# Shaping a nanobody against ribosomal protein bS16

Bacterial small ribosomal subunit protein bS16 poses an awkward chemical problem. It is rich in lysine and arginine, whose charged tips prefer to stay in water, yet it also carries aromatic and aliphatic groups that prefer to be covered. A binder has to accommodate both on one small protein.

The target's sequence: MERIRLQRFGRCHQPFYAIVVANKKSKRDGKCIERLGYYNPFAAGSEKTINLNIERYQYWFEKGAQPSDKAKYLFKLAKKTLRTENESQ

The starting nanobody: DVQLVESGGGLVQAGGSLGLSCAASGTIDSDYLAGWYRQAPGKQREMVATSLPVLGPGYADSAKGRFTISRDNAKNTVYLQMNSLKPEDTAVYYCNYRKIVGYYSSEEYWGQGTQVTVSS

Every structure and every change in binding described here comes from computation, with nothing measured at the bench. Residues are numbered sequentially along each chain, without an antibody numbering scheme. Mutations are always in the nanobody, and each mutant is compared with the working design, the best one up to that point.

## The three binding loops

What happens if aspartate 31 goes to glutamate in CDR1, and leucine 55 to arginine in CDR2? The starting design has no reliable docked position, so neither original residue has contacts we can name. The pair is predicted to diminish binding. The mutant's placement is just as uncertain, which leaves no structural explanation.

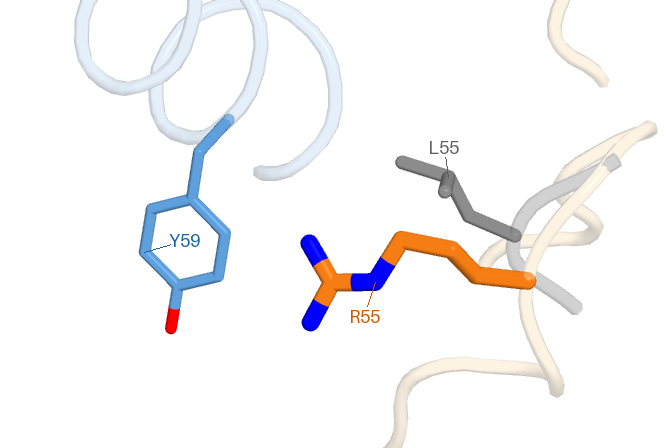
Leucine 55 to arginine near target Tyr59, with the earlier binder overlaid on the mutant's pose; the old side chain is gray, the new one orange and target residues blue. Only one of the repeated predictions is pictured each time, with dashes for its possible hydrogen bonds; some don't hold up in repeat predictions, and the text doesn't count them.

How about leucine 33 to asparagine, which replaces a greasy CDR1 side chain of unknown contacts with a small amide? Predicted affinity stays about level. Asn33 does form a hydrogen bond to the target's Tyr39, but that brings no clear advantage here, and the starting design stays.

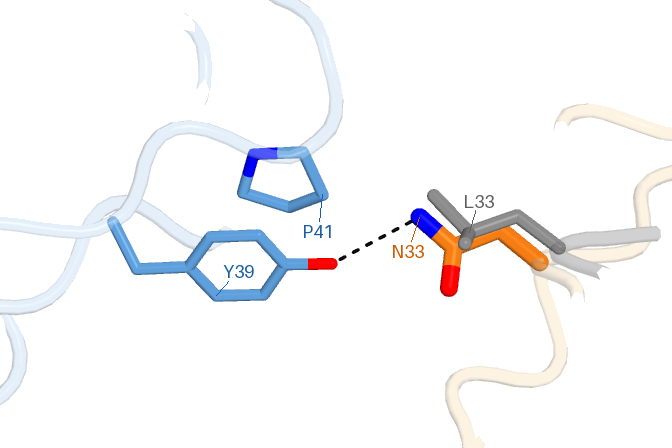
Leucine 33 to asparagine, beside target Tyr39 and Pro41.

What comes of pairing proline 53 to alanine in CDR2 with tyrosine 103 to arginine in CDR3? Neither old residue has established partners. The mutant is inferior by the score and still cannot be placed with confidence. Adding positive charge against a basic protein could be costly, but so could loosening a loop by removing its proline.

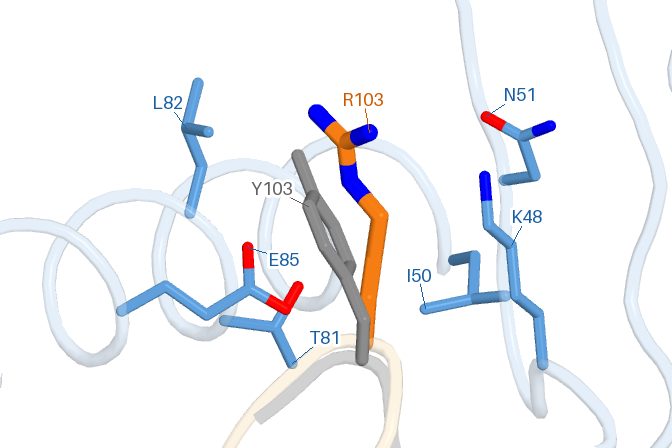
Tyrosine 103 to arginine, among target residues including Lys48, Thr81, Leu82 and Glu85.

Does a shifted methyl group matter, as in isoleucine 100 to leucine? This CDR3 residue also lacks defined contacts so far. The mutation is expected to hurt. Branching next to the backbone may be useful here, though without a trustworthy complex that is only a guess.

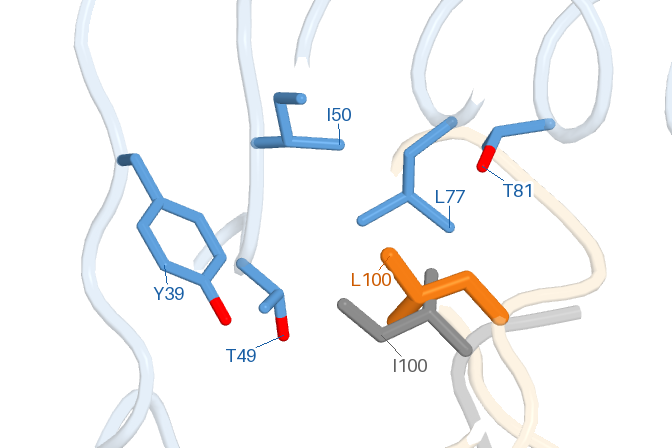
Isoleucine 100 to leucine, near target Tyr39, Thr49 and Leu77.

What about proline 53 to arginine together with glycine 102 to alanine? These replace the most rigid and the most flexible of residues, neither with a known partner. Predicted affinity falls. The docking remains unresolved, so the loss cannot be traced to either loop.

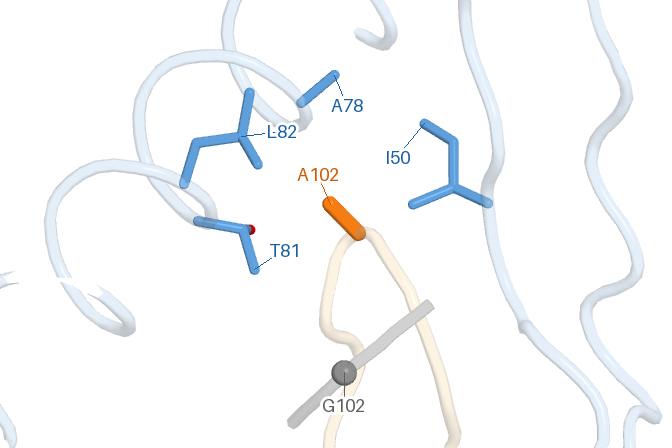
Glycine 102 to alanine near target Ile50, Thr81 and Leu82, with the earlier binder overlaid on the mutant's pose.

How does CDR3 respond to tyrosine 103 to aspartate plus tyrosine 104 to tryptophan? The two neighboring rings have no assignable contacts. This combination is predicted to diminish binding, and no dependable arrangement emerges to show why. An added acid is evidently no guarantee of progress against a basic target.

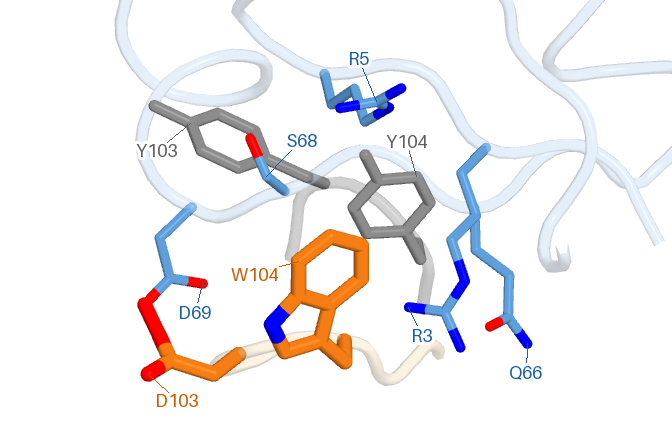
Tyrosine 103 to aspartate and tyrosine 104 to tryptophan near target Arg3, Arg5 and Asp69, with the earlier binder overlaid on the mutant's pose.

And tyrosine 103 to isoleucine alone, trading that same unplaced ring for a branched hydrocarbon? The mutant is superior by the score and becomes the working design. There is now a defined complex, in which Ile103 rests against the target's Lys48, Thr81, Leu82 and Glu85. Its main chain hydrogen-bonds to target Thr49, including a backbone-to-backbone bond. Isoleucine favors an extended backbone, so it plausibly supports this pairing while fitting between a target loop and helix.

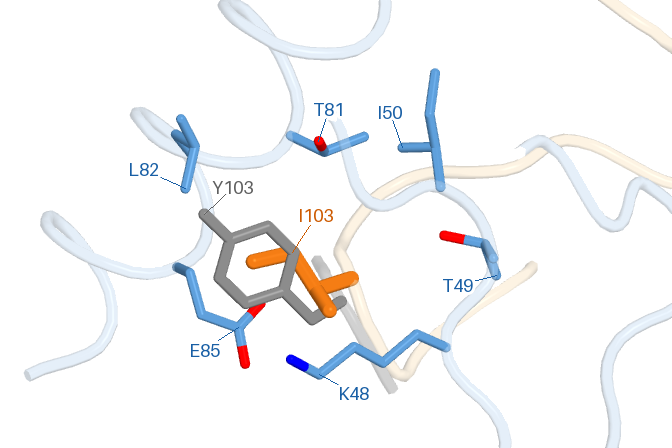
Tyrosine 103 to isoleucine, with target Lys48, Thr49, Thr81, Leu82 and Glu85.

## Around the target's loop from Pro41 to Thr49

With Ile103 in place, what does leucine 33 to phenylalanine do? The nanobody's Leu33 lies against target Pro41 and Phe42. The mutation is expected to hurt, and the complex loses its clear geometry. Although a ring might seem a natural partner for those two residues, there is probably too little room for one.

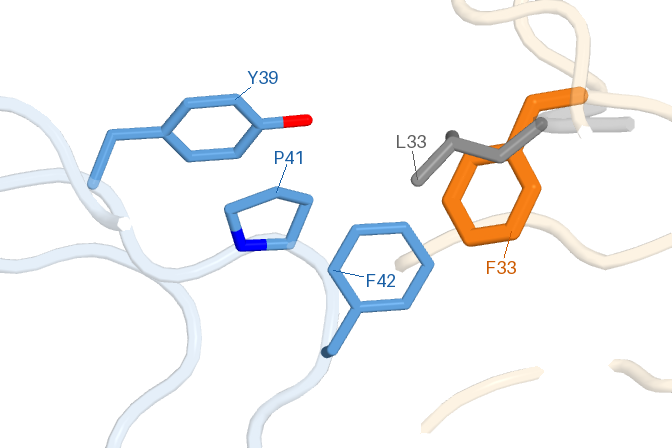
Leucine 33 to phenylalanine, facing target Tyr39, Pro41 and Phe42.

What about leucine 52 to tryptophan, in CDR2? Leu52 also touches the target's Pro41. Predicted affinity falls steeply, and the nanobody no longer docks convincingly. The likely trouble is that a broad, rigid indole cannot fit where leucine does and pushes the surfaces apart.

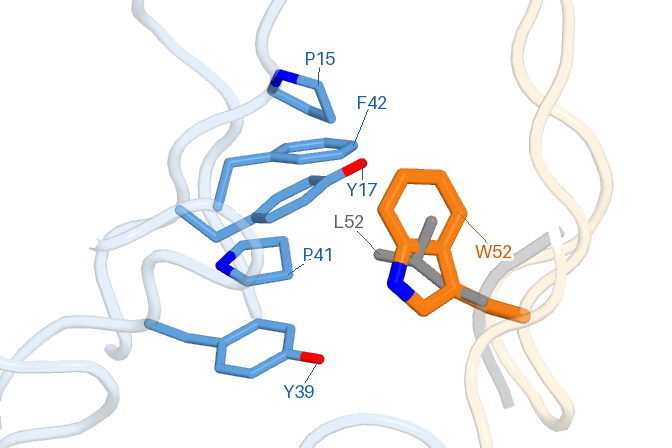
Leucine 52 to tryptophan, near target Tyr17, Pro41 and Phe42.

How do arginine 98 to tryptophan and isoleucine 100 to glycine fare together? In CDR3, Arg98 leans on target Phe42 and hydrogen-bonds to the backbone of Ala43, while Ile100 contacts target Tyr39, Pro41 and Thr49. The mutant is far inferior by the score, with no credible binding arrangement. Glycine would leave a gap and tryptophan could crowd Phe42, and either might account for the result.

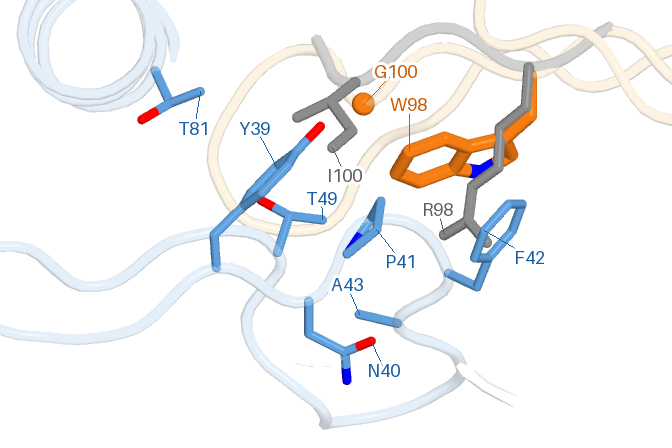
Arginine 98 to tryptophan and isoleucine 100 to glycine near target Tyr39, Pro41, Phe42 and Thr49, with the mutant overlaid on the earlier pose.

What does tyrosine 104 to tryptophan do on its own? Tyr104 lies along the target's Ser46, Glu47 and Lys48. The swap is predicted to diminish binding sharply, and no reliable contacts remain. Both residues are aromatic, so tyrosine's narrower shape or its hydroxyl may matter beside this polar loop.

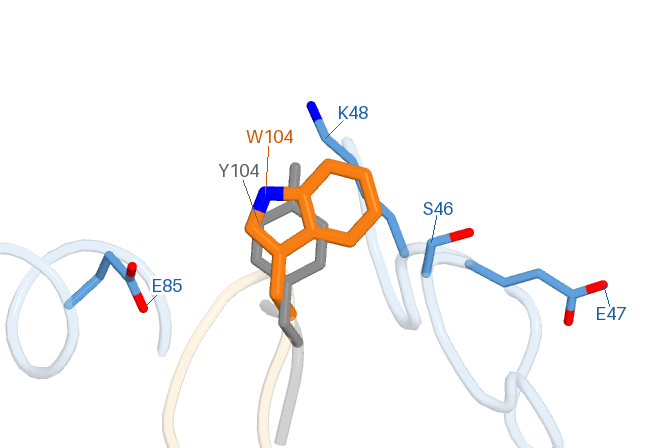
Tyrosine 104 to tryptophan, alongside target Ser46, Glu47 and Lys48.

What if leucine 33 to asparagine returns, now with arginine 98 to leucine? Both old side chains touch target Phe42, with Leu33 also on Pro41 and Arg98 bonded to the Ala43 backbone. Predicted affinity rises, and both mutations join Ile103 in the working design.

Asn33 hydrogen-bonds to target Tyr39 and the backbone of Pro41 while still touching Phe42. Leu98 gives up the Ala43 bond but keeps Phe42 covered. Elsewhere, the nanobody's framework Met47 reaches target Pro15 and Phe42, and its Ile100 trades target Tyr39 for Leu77. Satisfying polar groups and removing a charge beside a hydrophobic ring could both help. Neither mutation is tested alone in this background, so the credit belongs to the pair.

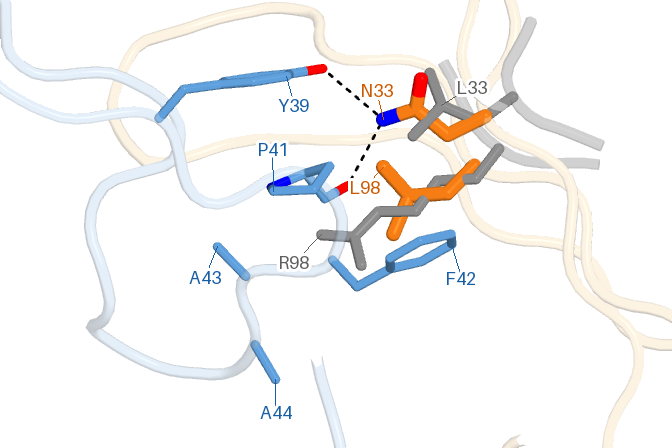
Leucine 33 to asparagine and arginine 98 to leucine, around target Tyr39, Pro41, Phe42 and Ala43.

How does asparagine 33 to aspartate compare? The shape hardly changes from the amide that bonds to target Tyr39 and Pro41 and touches Phe42. The mutation is expected to hurt badly, and the modelled complex becomes unreliable. Proline's backbone offers only a carbonyl oxygen, which needs a donor. Aspartate cannot normally supply one and would bury a negative charge there, a likely reason why it fares poorly where even neutral leucine is tolerated.

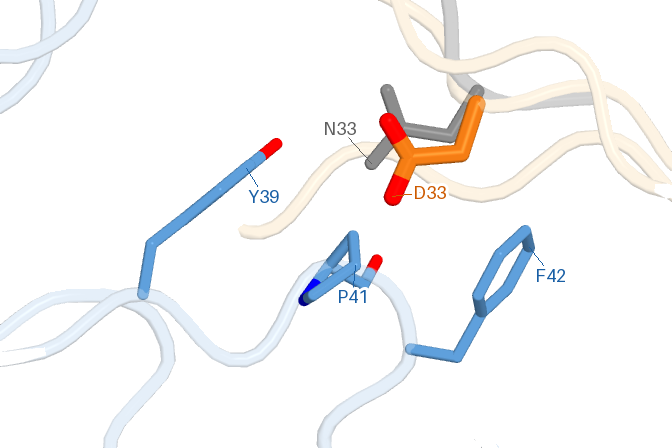
Asparagine 33 to aspartate near target Tyr39, Pro41 and Phe42, with the mutant overlaid on the earlier pose.

## The surface around the target's Phe42 and Tyr17

What does threonine 50 to phenylalanine bring? Thr50, in CDR2, touches only target Phe42. The mutation is predicted to boost binding and is carried forward. Phe50 keeps that contact and extends to target Arg8 and Pro15, while the nanobody's Met47 lets go of Pro15. This position seems to have open space, where a ring can cover surface that threonine cannot reach.

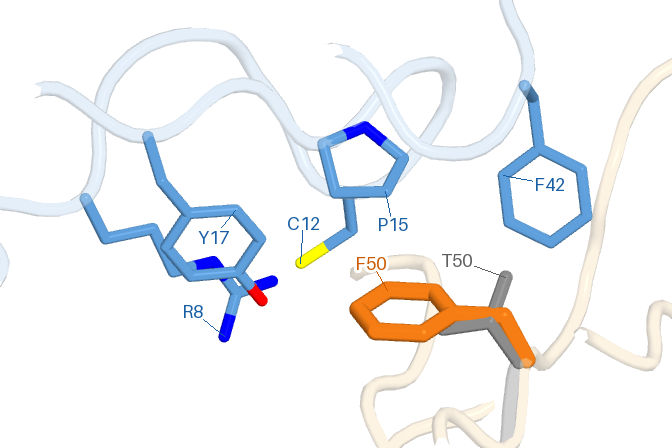
Threonine 50 to phenylalanine, with target Arg8, Pro15 and Phe42.

What happens with two acids, glycine 35 to aspartate and tyrosine 104 to glutamate? The nanobody's Gly35 only grazes target Phe42, and its Tyr104 now rests on target Lys48. Predicted affinity falls a long way, leaving no dependable pose. Glutamate might in principle pair with that lysine, but it sacrifices the ring, while aspartate puts a charge next to Phe42. The two effects cannot be separated.

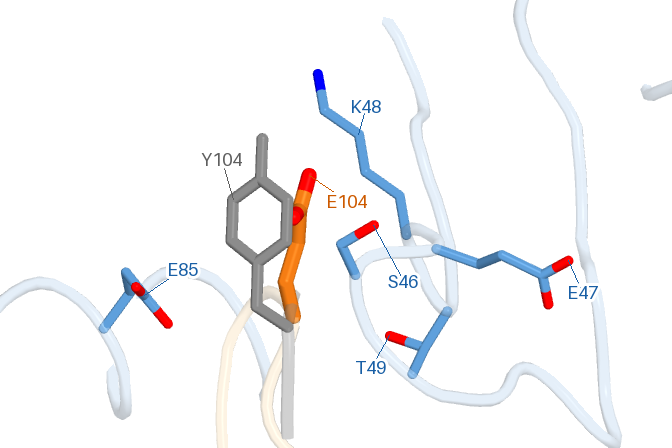
Tyrosine 104 to glutamate near target Glu47 and Lys48, with the mutant overlaid on the earlier pose.

Does leucine 55 to isoleucine make a difference? This CDR2 leucine nestles among the target's Leu6, Tyr17, Tyr39, Lys70 and Tyr73. The score is essentially unchanged, and the working design keeps leucine. Ile55 retains all those partners except Tyr73, which suggests that this hydrophobic patch accepts some variation in branching.

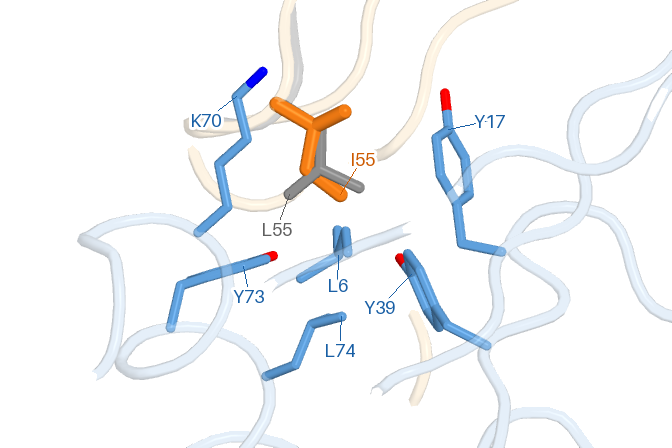
Leucine 55 to isoleucine, among target Leu6, Tyr17, Tyr39, Lys70 and Tyr73.

How about glycine 35 to leucine, placing a hydrophobic side chain where the nanobody just brushes target Phe42? This mutant is far inferior by the score. Leu35 does contact Phe42, but the nanobody's Asn33 loses both that ring and its bond to target Pro41, and Phe50 loses target Arg8. Glycine probably provides the clearance that lets its neighbors sit properly, which would also fit the result for the mutant carrying aspartate here.

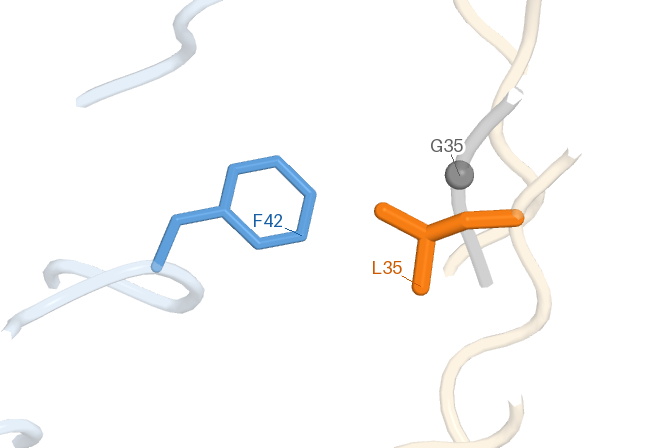
Glycine 35 to leucine, next to target Phe42.

## CDR2 and the contact with the target's Thr49

What follows from proline 57 to threonine with isoleucine 103 to valine? Pro57 has no consistent target partner, whereas Ile103 touches target Lys48 and Thr81 and makes the main-chain bonds to Thr49. Predicted affinity is about the same, and neither mutation is kept. Thr57 likewise makes no lasting contact, and Val103 preserves isoleucine's interactions, as might be expected of another beta-branched residue. The nanobody's Lys99 is no longer close to the like-charged target Lys80, with no evident net benefit.

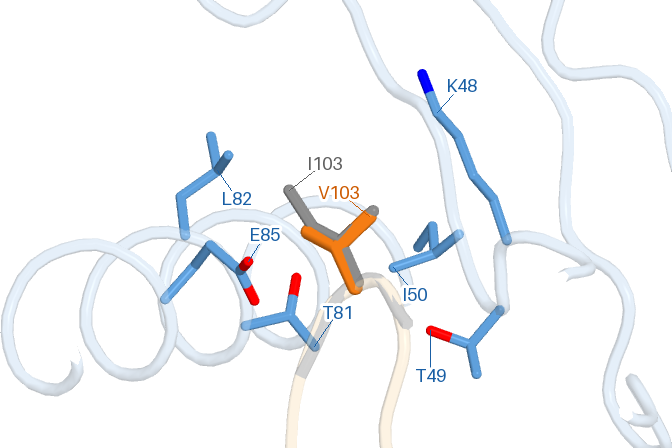
Isoleucine 103 to valine, with target Lys48, Thr49 and Thr81.

## What bS16 wants from a binder

The best design overall combines leucine 33 to asparagine, threonine 50 to phenylalanine, arginine 98 to leucine and tyrosine 103 to isoleucine. It is far superior to the start by the score, although its modelled interface carries only moderate confidence.

Its sequence: DVQLVESGGGLVQAGGSLGLSCAASGTIDSDYNAGWYRQAPGKQREMVAFSLPVLGPGYADSAKGRFTISRDNAKNTVYLQMNSLKPEDTAVYYCNYLKIVGIYSSEEYWGQGTQVTVSS

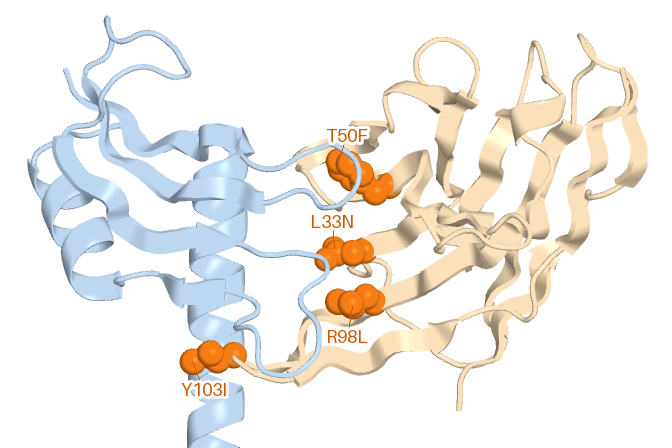
The whole final complex, with the target pale blue, the nanobody pale orange and the side chains that differ from the start as orange spheres.

The predictions favor a largely uncharged surround for the target's Phe42, built from the nanobody's Met47, Phe50, Leu52 and Leu98. Within it, position 33 does best in the retained combination as a small neutral amide, able to bond to target Tyr39 and the Pro41 backbone. Position 35 is best left as glycine. Nearby, leucine or isoleucine at 55 covers the target patch around Leu6, Tyr17 and Tyr39.

In CDR3, the predictions favor isoleucine at 100, tyrosine at 104 against target Lys48, and a beta-branched hydrocarbon at 103, whose backbone pairs with target Thr49. At target Lys80, the nanobody's Asp31 forms a salt bridge and its Lys99 sits close by, though no mutant isolates either effect.

The things to avoid, by these predictions, are large rings at 33 and 52, tryptophan at 104, added bulk at 35 and a negative charge at 33. Despite the target's many basic residues, the modelled gains come with neutral side chains that fit the available space and leave its hydrogen-bonding groups satisfied.